The target is the endonuclease NucS from the DPANN group, possibly a single domain of it: MLGLDDFRERFEQAISRNECAACFLSCEISYSGRAEAFLARGDRLIVLKADNTLQVHQPEGSAPVNYMKAGSSFSFSKLKSGALLLRCAHAREKEFLDVVVFAVHGFFSARLEDGQKLVLVGNEADMSDMIKQNPALIEDGFKPLSREEHTKVGFIDVFGYDERGNLVVVECKRYRASLAAVTQLRRYVEKIKKLRGVSKVRGVLAAPAVTKNALAHLHELGFEFVSVSPPKRLERYWKDQKSLGDF

The starting design is a minibinder of 71 residues: MRTLRELRRKAKFKGEPDYVQVPSEFMTPDEFARVRAIIAEAMRIGDADIRDVYRRIAAVVGPENVLLRVN

A model of the two together, with the target as the first chain:
């Protein structure tokens, strides 16, 4: 088992050498930024990438529970308890991820040279852009706001009017939508009702699919589901990618 | 390096909550400060009960505004 000082030294060396690192840690985590979040003490796989992306993975699941994007900076401090605090900061974005490390179960680092660039067709914002360019994907006669008007309600993915002049709020998801998406749509509809001083605002959930529970709840709220698929995208990886065993 | 089996034995039991989150856009500045204080206290304790953290946060912002995940 590595000591906390050894972990700090290896982590700092990995940064200076532009290495990727896999850190098997007993830790708890807080995130501050676009949300306030707390992940209770437990065993995690923490991934450092060469561009200073940091990902927090639990033992199961395909996606990290928290992450900090490229361009983050790191600092260490020792807590009075003897635990090690790793702070990951993206100061411009006012985002912070704090990792309190209690024990180090394993550490591995390596320099990874891929040499290939991914070419993506579509991106994270492409769904809303696609709908704005082709409003009929929502319904005939749907008229999105101008870019200038939309800026005033920037929290909404797509906003506009139907043929009869009713306000329409569209929440977009690239993947199957869950109850969380319906709850978010409801909140935005209520915000628009208050901001515009109107009692009737249509809510539309645009996604390739929706869960049964979410669909039922959506209809209970008087909202609508429209099946919209995001633009097709290229494979993320190309030939000559190194295997994980080369690390 | 410990085996993956050894690491799994230290993990929380399946079906227990382990994660709580509140989007910043759903908090007033006062609520944001209170939630940060709750999380900061949990981080100082080092083995805080996630259900207690959830309840305290929910009391500030309303339970409908808090995401609680079960692993």
């Amino acid at each position: 088992m590595l000591g906390l000082d050894d972990f700090r030294e290896r982590f700092e060396q990995a940064i200076s050498r532009n290495e990727c690192a896999a850190c098997f840690l007993s830790c708890e985590i807080s995130y501050s930024g676009r949300a306030e979040a707390f992940l209770a003490r437990g065993d995690r796989l923490i991934v450092l990438k060469a561009d200073n992306t940091l990902q927090v993975h639990q033992p199961e699941g395909s996606a990290p529970v928290n992450y900090m994007k490229a361009g983050s900076s790191f600092s260490f401090s020792k807590l009075k308890s003897g635990a090690l605090l790793l702070r990951c900061a993206h100061a411009r974005e006012k985002e912070f991820l704090d990792v309190v490390v209690f024990a180090v179960h394993g550490f591995f680092s390596a320099r990874l040279e891929d040499g290939q660039k991914l070419v993506l067709v579509g991106n994270e914002a492409d769904m809303s852009d696609m709908i704005k360019q082709n409003p009929a994907l929502i319904e005939d006669g749907f008229k999105p706001l101008s870019r200038e008007e939309h800026t005033k309600v920037g929290f909404i993915d797509v906003f506009g009017y139907d043929e009869r002049g009713n306000l329409v709020v569209v929440e977009c998801k690239r993947y199957r939508a869950s109850l969380a998406a319906v709850t978010q749509l409801r909140r935005y509809v209520e915000k628009i009702k208050k901001l515009r001083g109107v009692s009737k605002v249509r809510g539309v959930l645009a996604a390739p699919a929706v869960t049964k529970n979410a669909l039922a709840h959506l209809h209970e709220l008087g909202f609508e589901f429209v099946s919209v698929s995001p633009p097709k995208r290229l494979e993320r990886y190309w030939k000559d990618q190194k295997s994980l065993g080369d690390f | 390096m410990r085996t993956l089996r050894e690491l799994r034995r230290k993990a929380k039991f399946k079906g227990e909550p382990d994660y709580v989150q509140v989007p910043s856009e759903f908090m007033t500045p006062d609520e944001f400060a209170r939630v940060r204080a709750i999380i900061a206290e949990a981080m100082r304790i080092g083995d805080a009960d996630i259900r207690d953290v959830y309840r305290r946060i929910a009391a500030v912002v309303g339970p409908e505004n808090v995401l609680l995940r079960v692993n």

The site centres on a target strand running through E36, A37, F38 and L39. The binder lays its first strand alongside it, with backbone hydrogen bonds from binder V20 to target F38 and from binder V22 to target E36. The binder's second helix covers the side chains of target E36 and F38, and its third helix also meets F38. All structures and outcomes described here are computed predictions, and none has been measured in an experiment.

The first trial puts M43L into the second helix of the starting design, and the result is a predicted loss. Binder M43 lies against target E28, I29, S30, F38, D98 and V100. The leucine variant cannot be placed reliably on the target, so its contacts are unknown. One possibility is that a branched side chain fits poorly where flexible methionine can adapt. The starting design remains the running best.

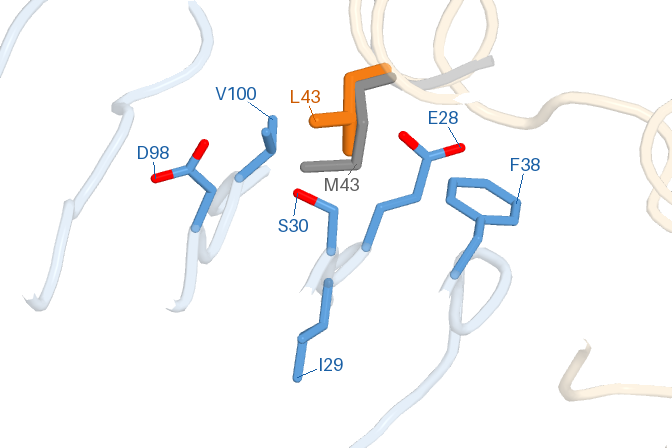
M43L beside target E28, I29, S30, F38, D98 and V100, with the old side chain in gray, the new one in orange and target residues in blue. Each close-up shows one of several predicted models, with close polar atoms joined by dashes; a bond that most other predictions lack is treated as absent in the text.

K10R and D18S, made together, bring no predicted change and are set aside. Binder position 10, in the first helix, has no lasting contact with either side chain. At loop position 18, serine keeps the hydrogen bond to target Q58 but lacks the backbone bond to target A40. Binder R69 also loses its bond to Q58, with no evident net cost.

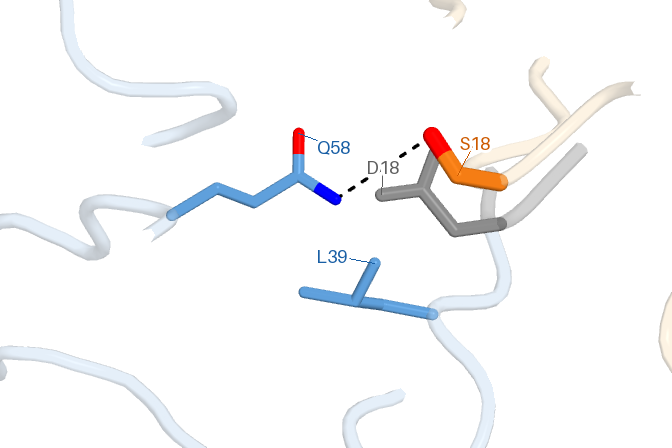
D18S with target L39 and Q58.

F32R, in the second helix, is predicted to be helpful. Phenylalanine only rests against target E36. Arginine keeps that packing, forms a salt bridge with E36 and donates a hydrogen bond to the backbone of target G33. The likely advantage is that its long stem still covers the glutamate while its positive tip complements the charge. This variant becomes the running best.

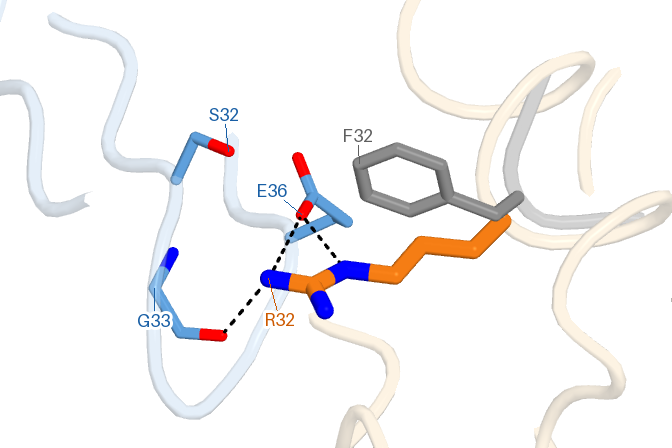
F32R with target S32, G33 and E36.

The loop substitution K12A is predicted to be harmless, though it offers no gain and is not kept. Neither lysine nor alanine holds a contact with the target here. Elsewhere, binder D18 gains a salt bridge with target R44 and binder S24 stops packing against target R34.

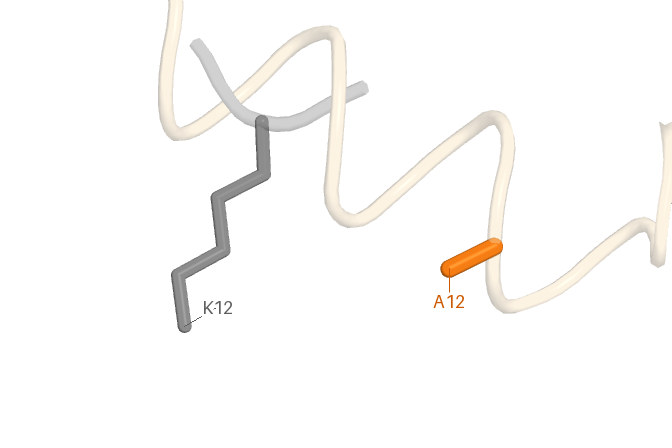
K12A, with the old binder overlaid on the new pose and no target residue near enough to draw.

With M43A, the prediction stays about level, and methionine is retained. Alanine reaches only target D98, but other contacts along the helix rearrange: binder I39 picks up target S30 and F96, and binder R36 shifts its packing from target E36 to S32. These changes may compensate for the missing side chain. Since alanine is tolerated, the earlier result with leucine more plausibly reflects an awkward shape than a need for all of methionine's contacts.

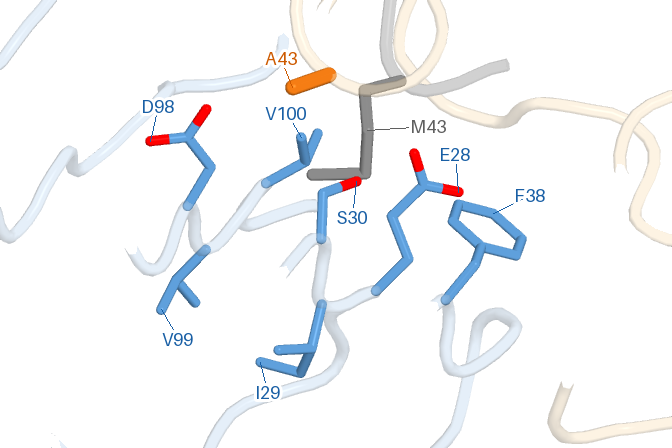
M43A among target E28, I29, S30, F38, D98, V99 and V100.

R32Y is expected to hurt. Tyrosine still lies against target E36 and hydrogen bonds to it, but the salt bridge and the bond to target G33 disappear. One helical turn away, binder R36 loses its own salt bridge with E36 and its bond to target S32. Both aromatic residues tried at position 32 trail arginine, which suggests that charge matters here. R32 stays.

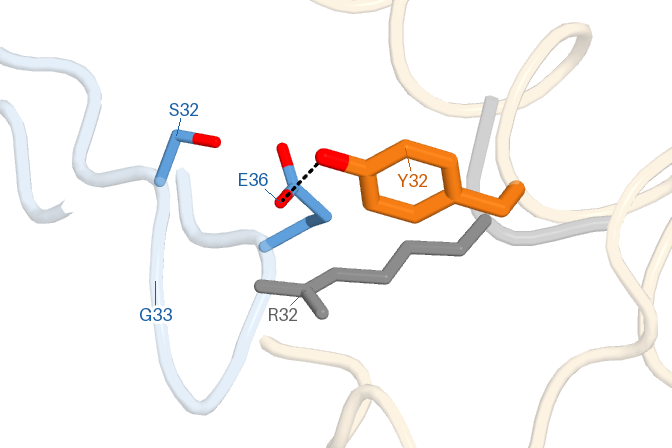
R32Y with target S32, G33 and E36.

The next trial combines two loop substitutions, E16R and S24K, for a predicted gain. Binder position 16 has no persistent contact before or after. K24 keeps serine's backbone pairing and packing with target R34, while giving up the other hydrogen bonds to the backbone of target G33, R34 and A35. The contacts do not explain the gain, and neither substitution can be credited alone. Both enter the running best.

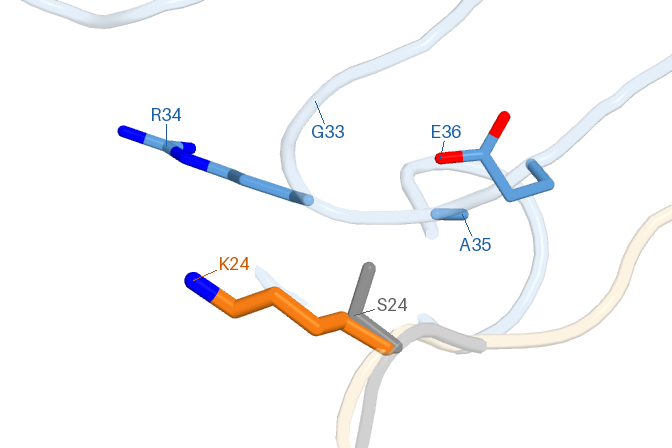
S24K with target G33, R34, A35 and E36.

K12A is tried again on this new background and is predicted to make little difference. As before, neither side chain settles against the target, and the running best keeps its lysine.

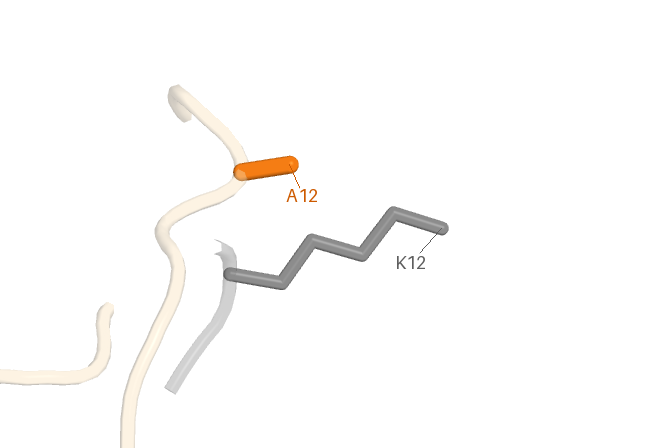
K12A, with the old binder superimposed on the new pose and no target residue within drawing distance.

In the binder's second strand, R69W comes out neutral in the prediction. Arginine's hydrogen bond to target Q58 gives way to tryptophan packing against target V65. A polar contact seems to be exchanged for a nonpolar one of similar worth, and the substitution is not carried forward.

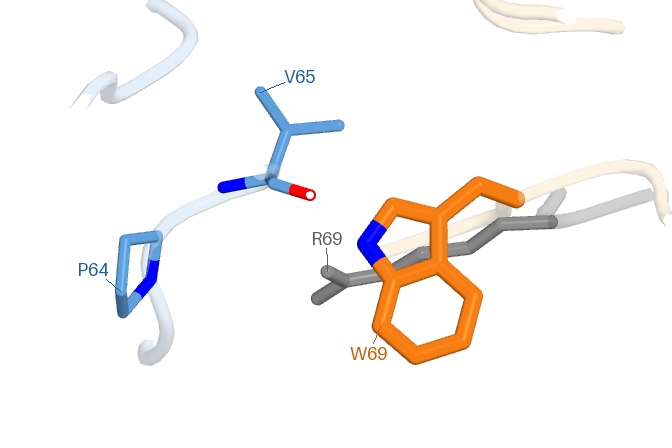
R69W near target P64 and V65, with the old binder overlaid on the new pose.

A predicted loss follows from Y19D, in the first strand. The tyrosine spreads across target A37, F38, L39 and V65, whereas aspartate reaches only L39. A short, charged side chain probably covers this hydrophobic patch poorly and is costly to shield from water. Y19 is retained.

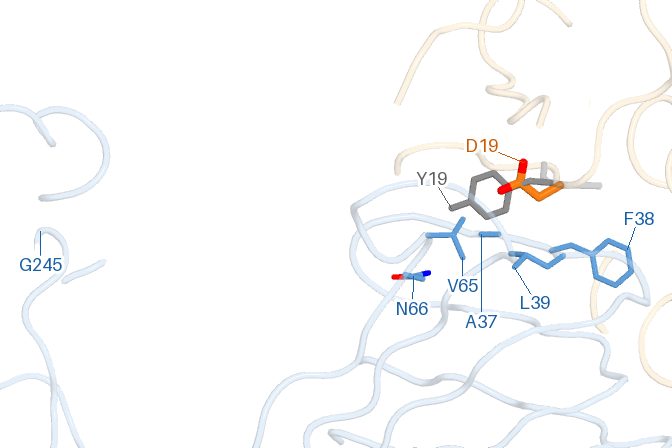
Y19D with target A37, F38, L39, V65 and N66.

P17G, in the loop leading into that strand, is expected to help. Proline makes no stable contact and glycine only grazes target Q58, so the larger changes lie elsewhere. Binder K12 now packs against target Y31 and R34 and hydrogen bonds to target N66, while binder D18 loses its bond to Q58 and binder Y19 leaves target A37. Glycine allows backbone angles that proline forbids, which may let the loop settle onto the target. G17 joins the running best.

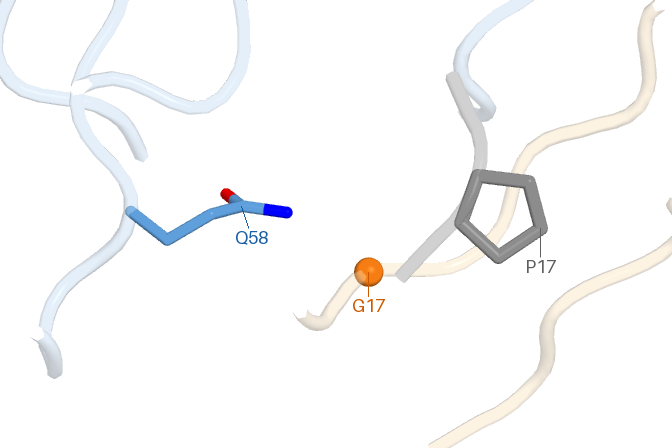
P17G near target Q58, with the old binder laid over the new pose.

Together, F13L and R16L are predicted to be harmful. In the running best, binder F13 nestles among target Y31, A37, L39, V65 and N66, and binder R16 makes a salt bridge with target E60 and a backbone hydrogen bond to target Q58. Neither leucine maintains a contact, the binder shifts on the target, and K12 loses its hold. The loop may depend on the ring, the charge or both, which this trial cannot separate. Neither substitution is kept.

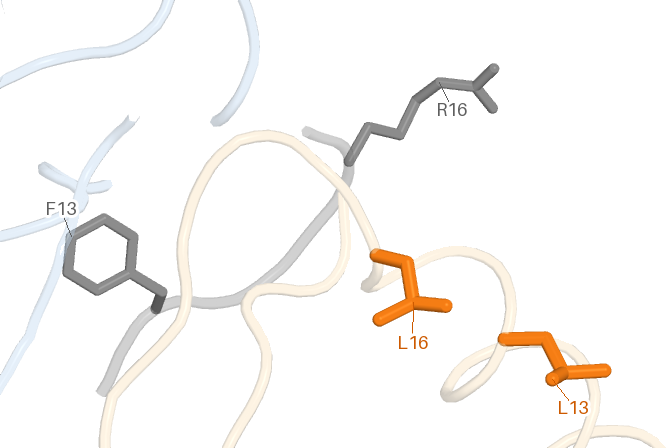
F13L and R16L, with the old binder overlaid on the new pose and no target residue close enough to show.

D18N gives a predicted gain and is carried into the running best. Aspartate and asparagine make the same backbone hydrogen bond with target A40, so the contacts offer no explanation. Removing a negative charge while preserving the side chain's shape may help. Serine also removes that charge and brings no gain, although it is tested alongside K10R and in an earlier background.

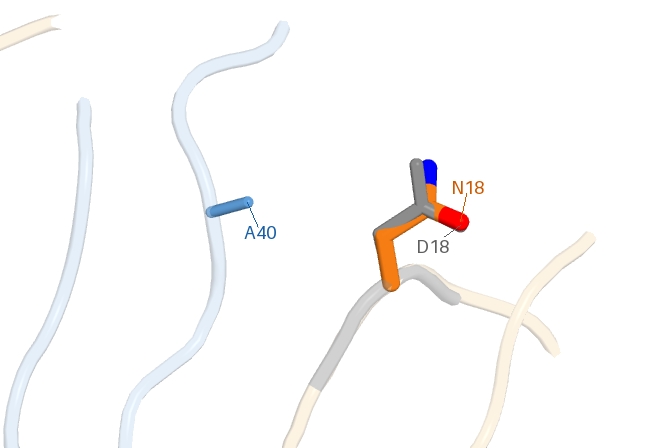
D18N with target A40.

R44F, in the binder's second helix, leaves the prediction essentially unchanged and is not adopted. Both side chains merely brush target E28, so this position probably lies too far out for its chemistry to matter much. Binder V20 stops packing against target F38, without an apparent penalty.

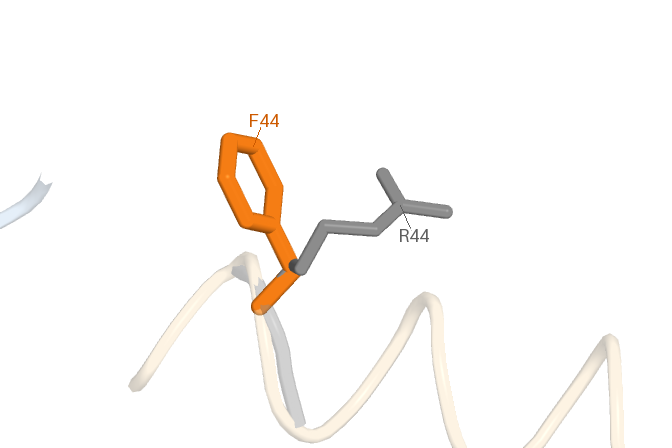
R44F on the binder, with no target residue near enough to draw.

G46V, in the loop after the second helix, is expected to hurt. The glycine backbone hydrogen bonds to target R41, while valine loses that bond and leans on target F102. New contacts from binder D47 to target R41 and from binder R16 to target Q58 do not make up the difference. The turn may need a conformation that is easy for glycine and strained for valine. G46 stays.

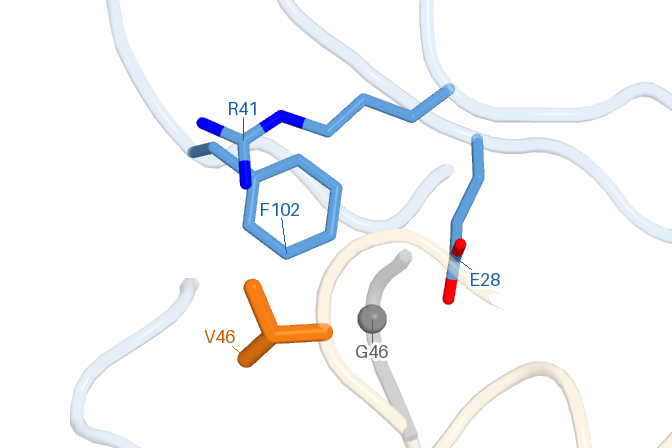
G46V with target E28, R41 and F102.

V20I, in the first strand, produces a large predicted loss. The backbone hydrogen bond with target F38 survives, but both position 20 and binder I50 lose their packing against that residue. Isoleucine is only a methylene group larger than valine, so the space around the ring is probably tight. Because V20's packing also lapses with R44F at no clear cost, crowding that disturbs the neighbours is a likelier cause than that missing contact alone. Valine is retained.

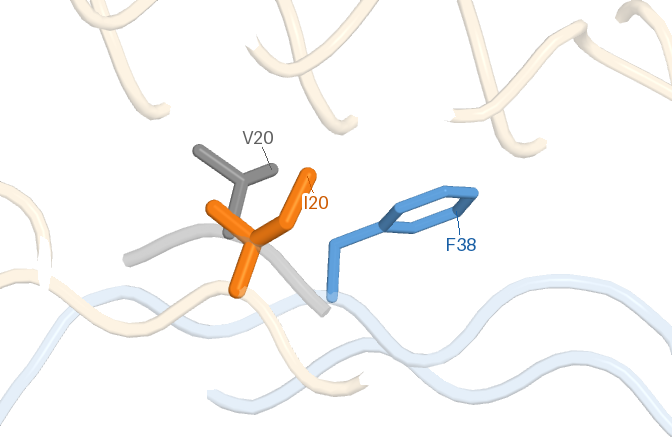
V20I with target F38.

The best design overall carries E16R, P17G, D18N, S24K and F32R. It represents a large predicted gain over the start, and its interface is modelled with confidence. Its sequence is: MRTLRELRRKAKFKGRGNYVQVPKEFMTPDERARVRAIIAEAMRIGDADIRDVYRRIAAVVGPENVLLRVN

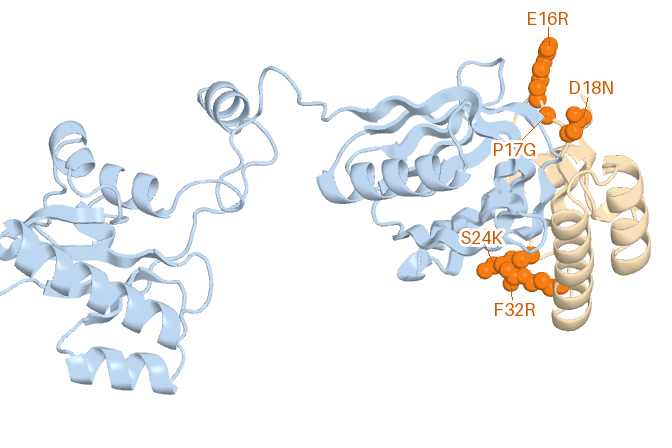
The whole final complex, with the target in pale blue, the binder in pale orange and the side chains that differ from the start as orange spheres.

Against this target, the predictions favor a binder that pairs backbone to backbone along the site, through binder positions 18, 20, 22 and 24 to target A40, F38, E36 and R34. Around target F38 they favor closely fitted nonpolar side chains, with valine at binder position 20 supported by I39, A42, I50 and V53. Target E36 is best served by a positive partner, with arginine at binder position 32 preferred over phenylalanine or tyrosine and R36 alongside it. The hydrophobic patch at target L39 and V65 suits a large aromatic residue such as binder Y19.

In the binder's loops, the predictions favor glycine at 17 and 46, asparagine at 18, and R16 and K24 as a pair. F13 and R16 are best kept, since replacing them together detaches their loop in the model. Binder K12 also contacts the target in the final design, and its tolerance of alanine is seen only before G17 is present. Positions 44 and 69 accept the aromatic residues tried, and position 43 accepts methionine or alanine. The choices predicted to be harmful are leucine at 43, leucines at both 13 and 16, aspartate at 19, an aromatic ring in place of R32, valine at 46 and, most of all, the slightly bulkier isoleucine at 20.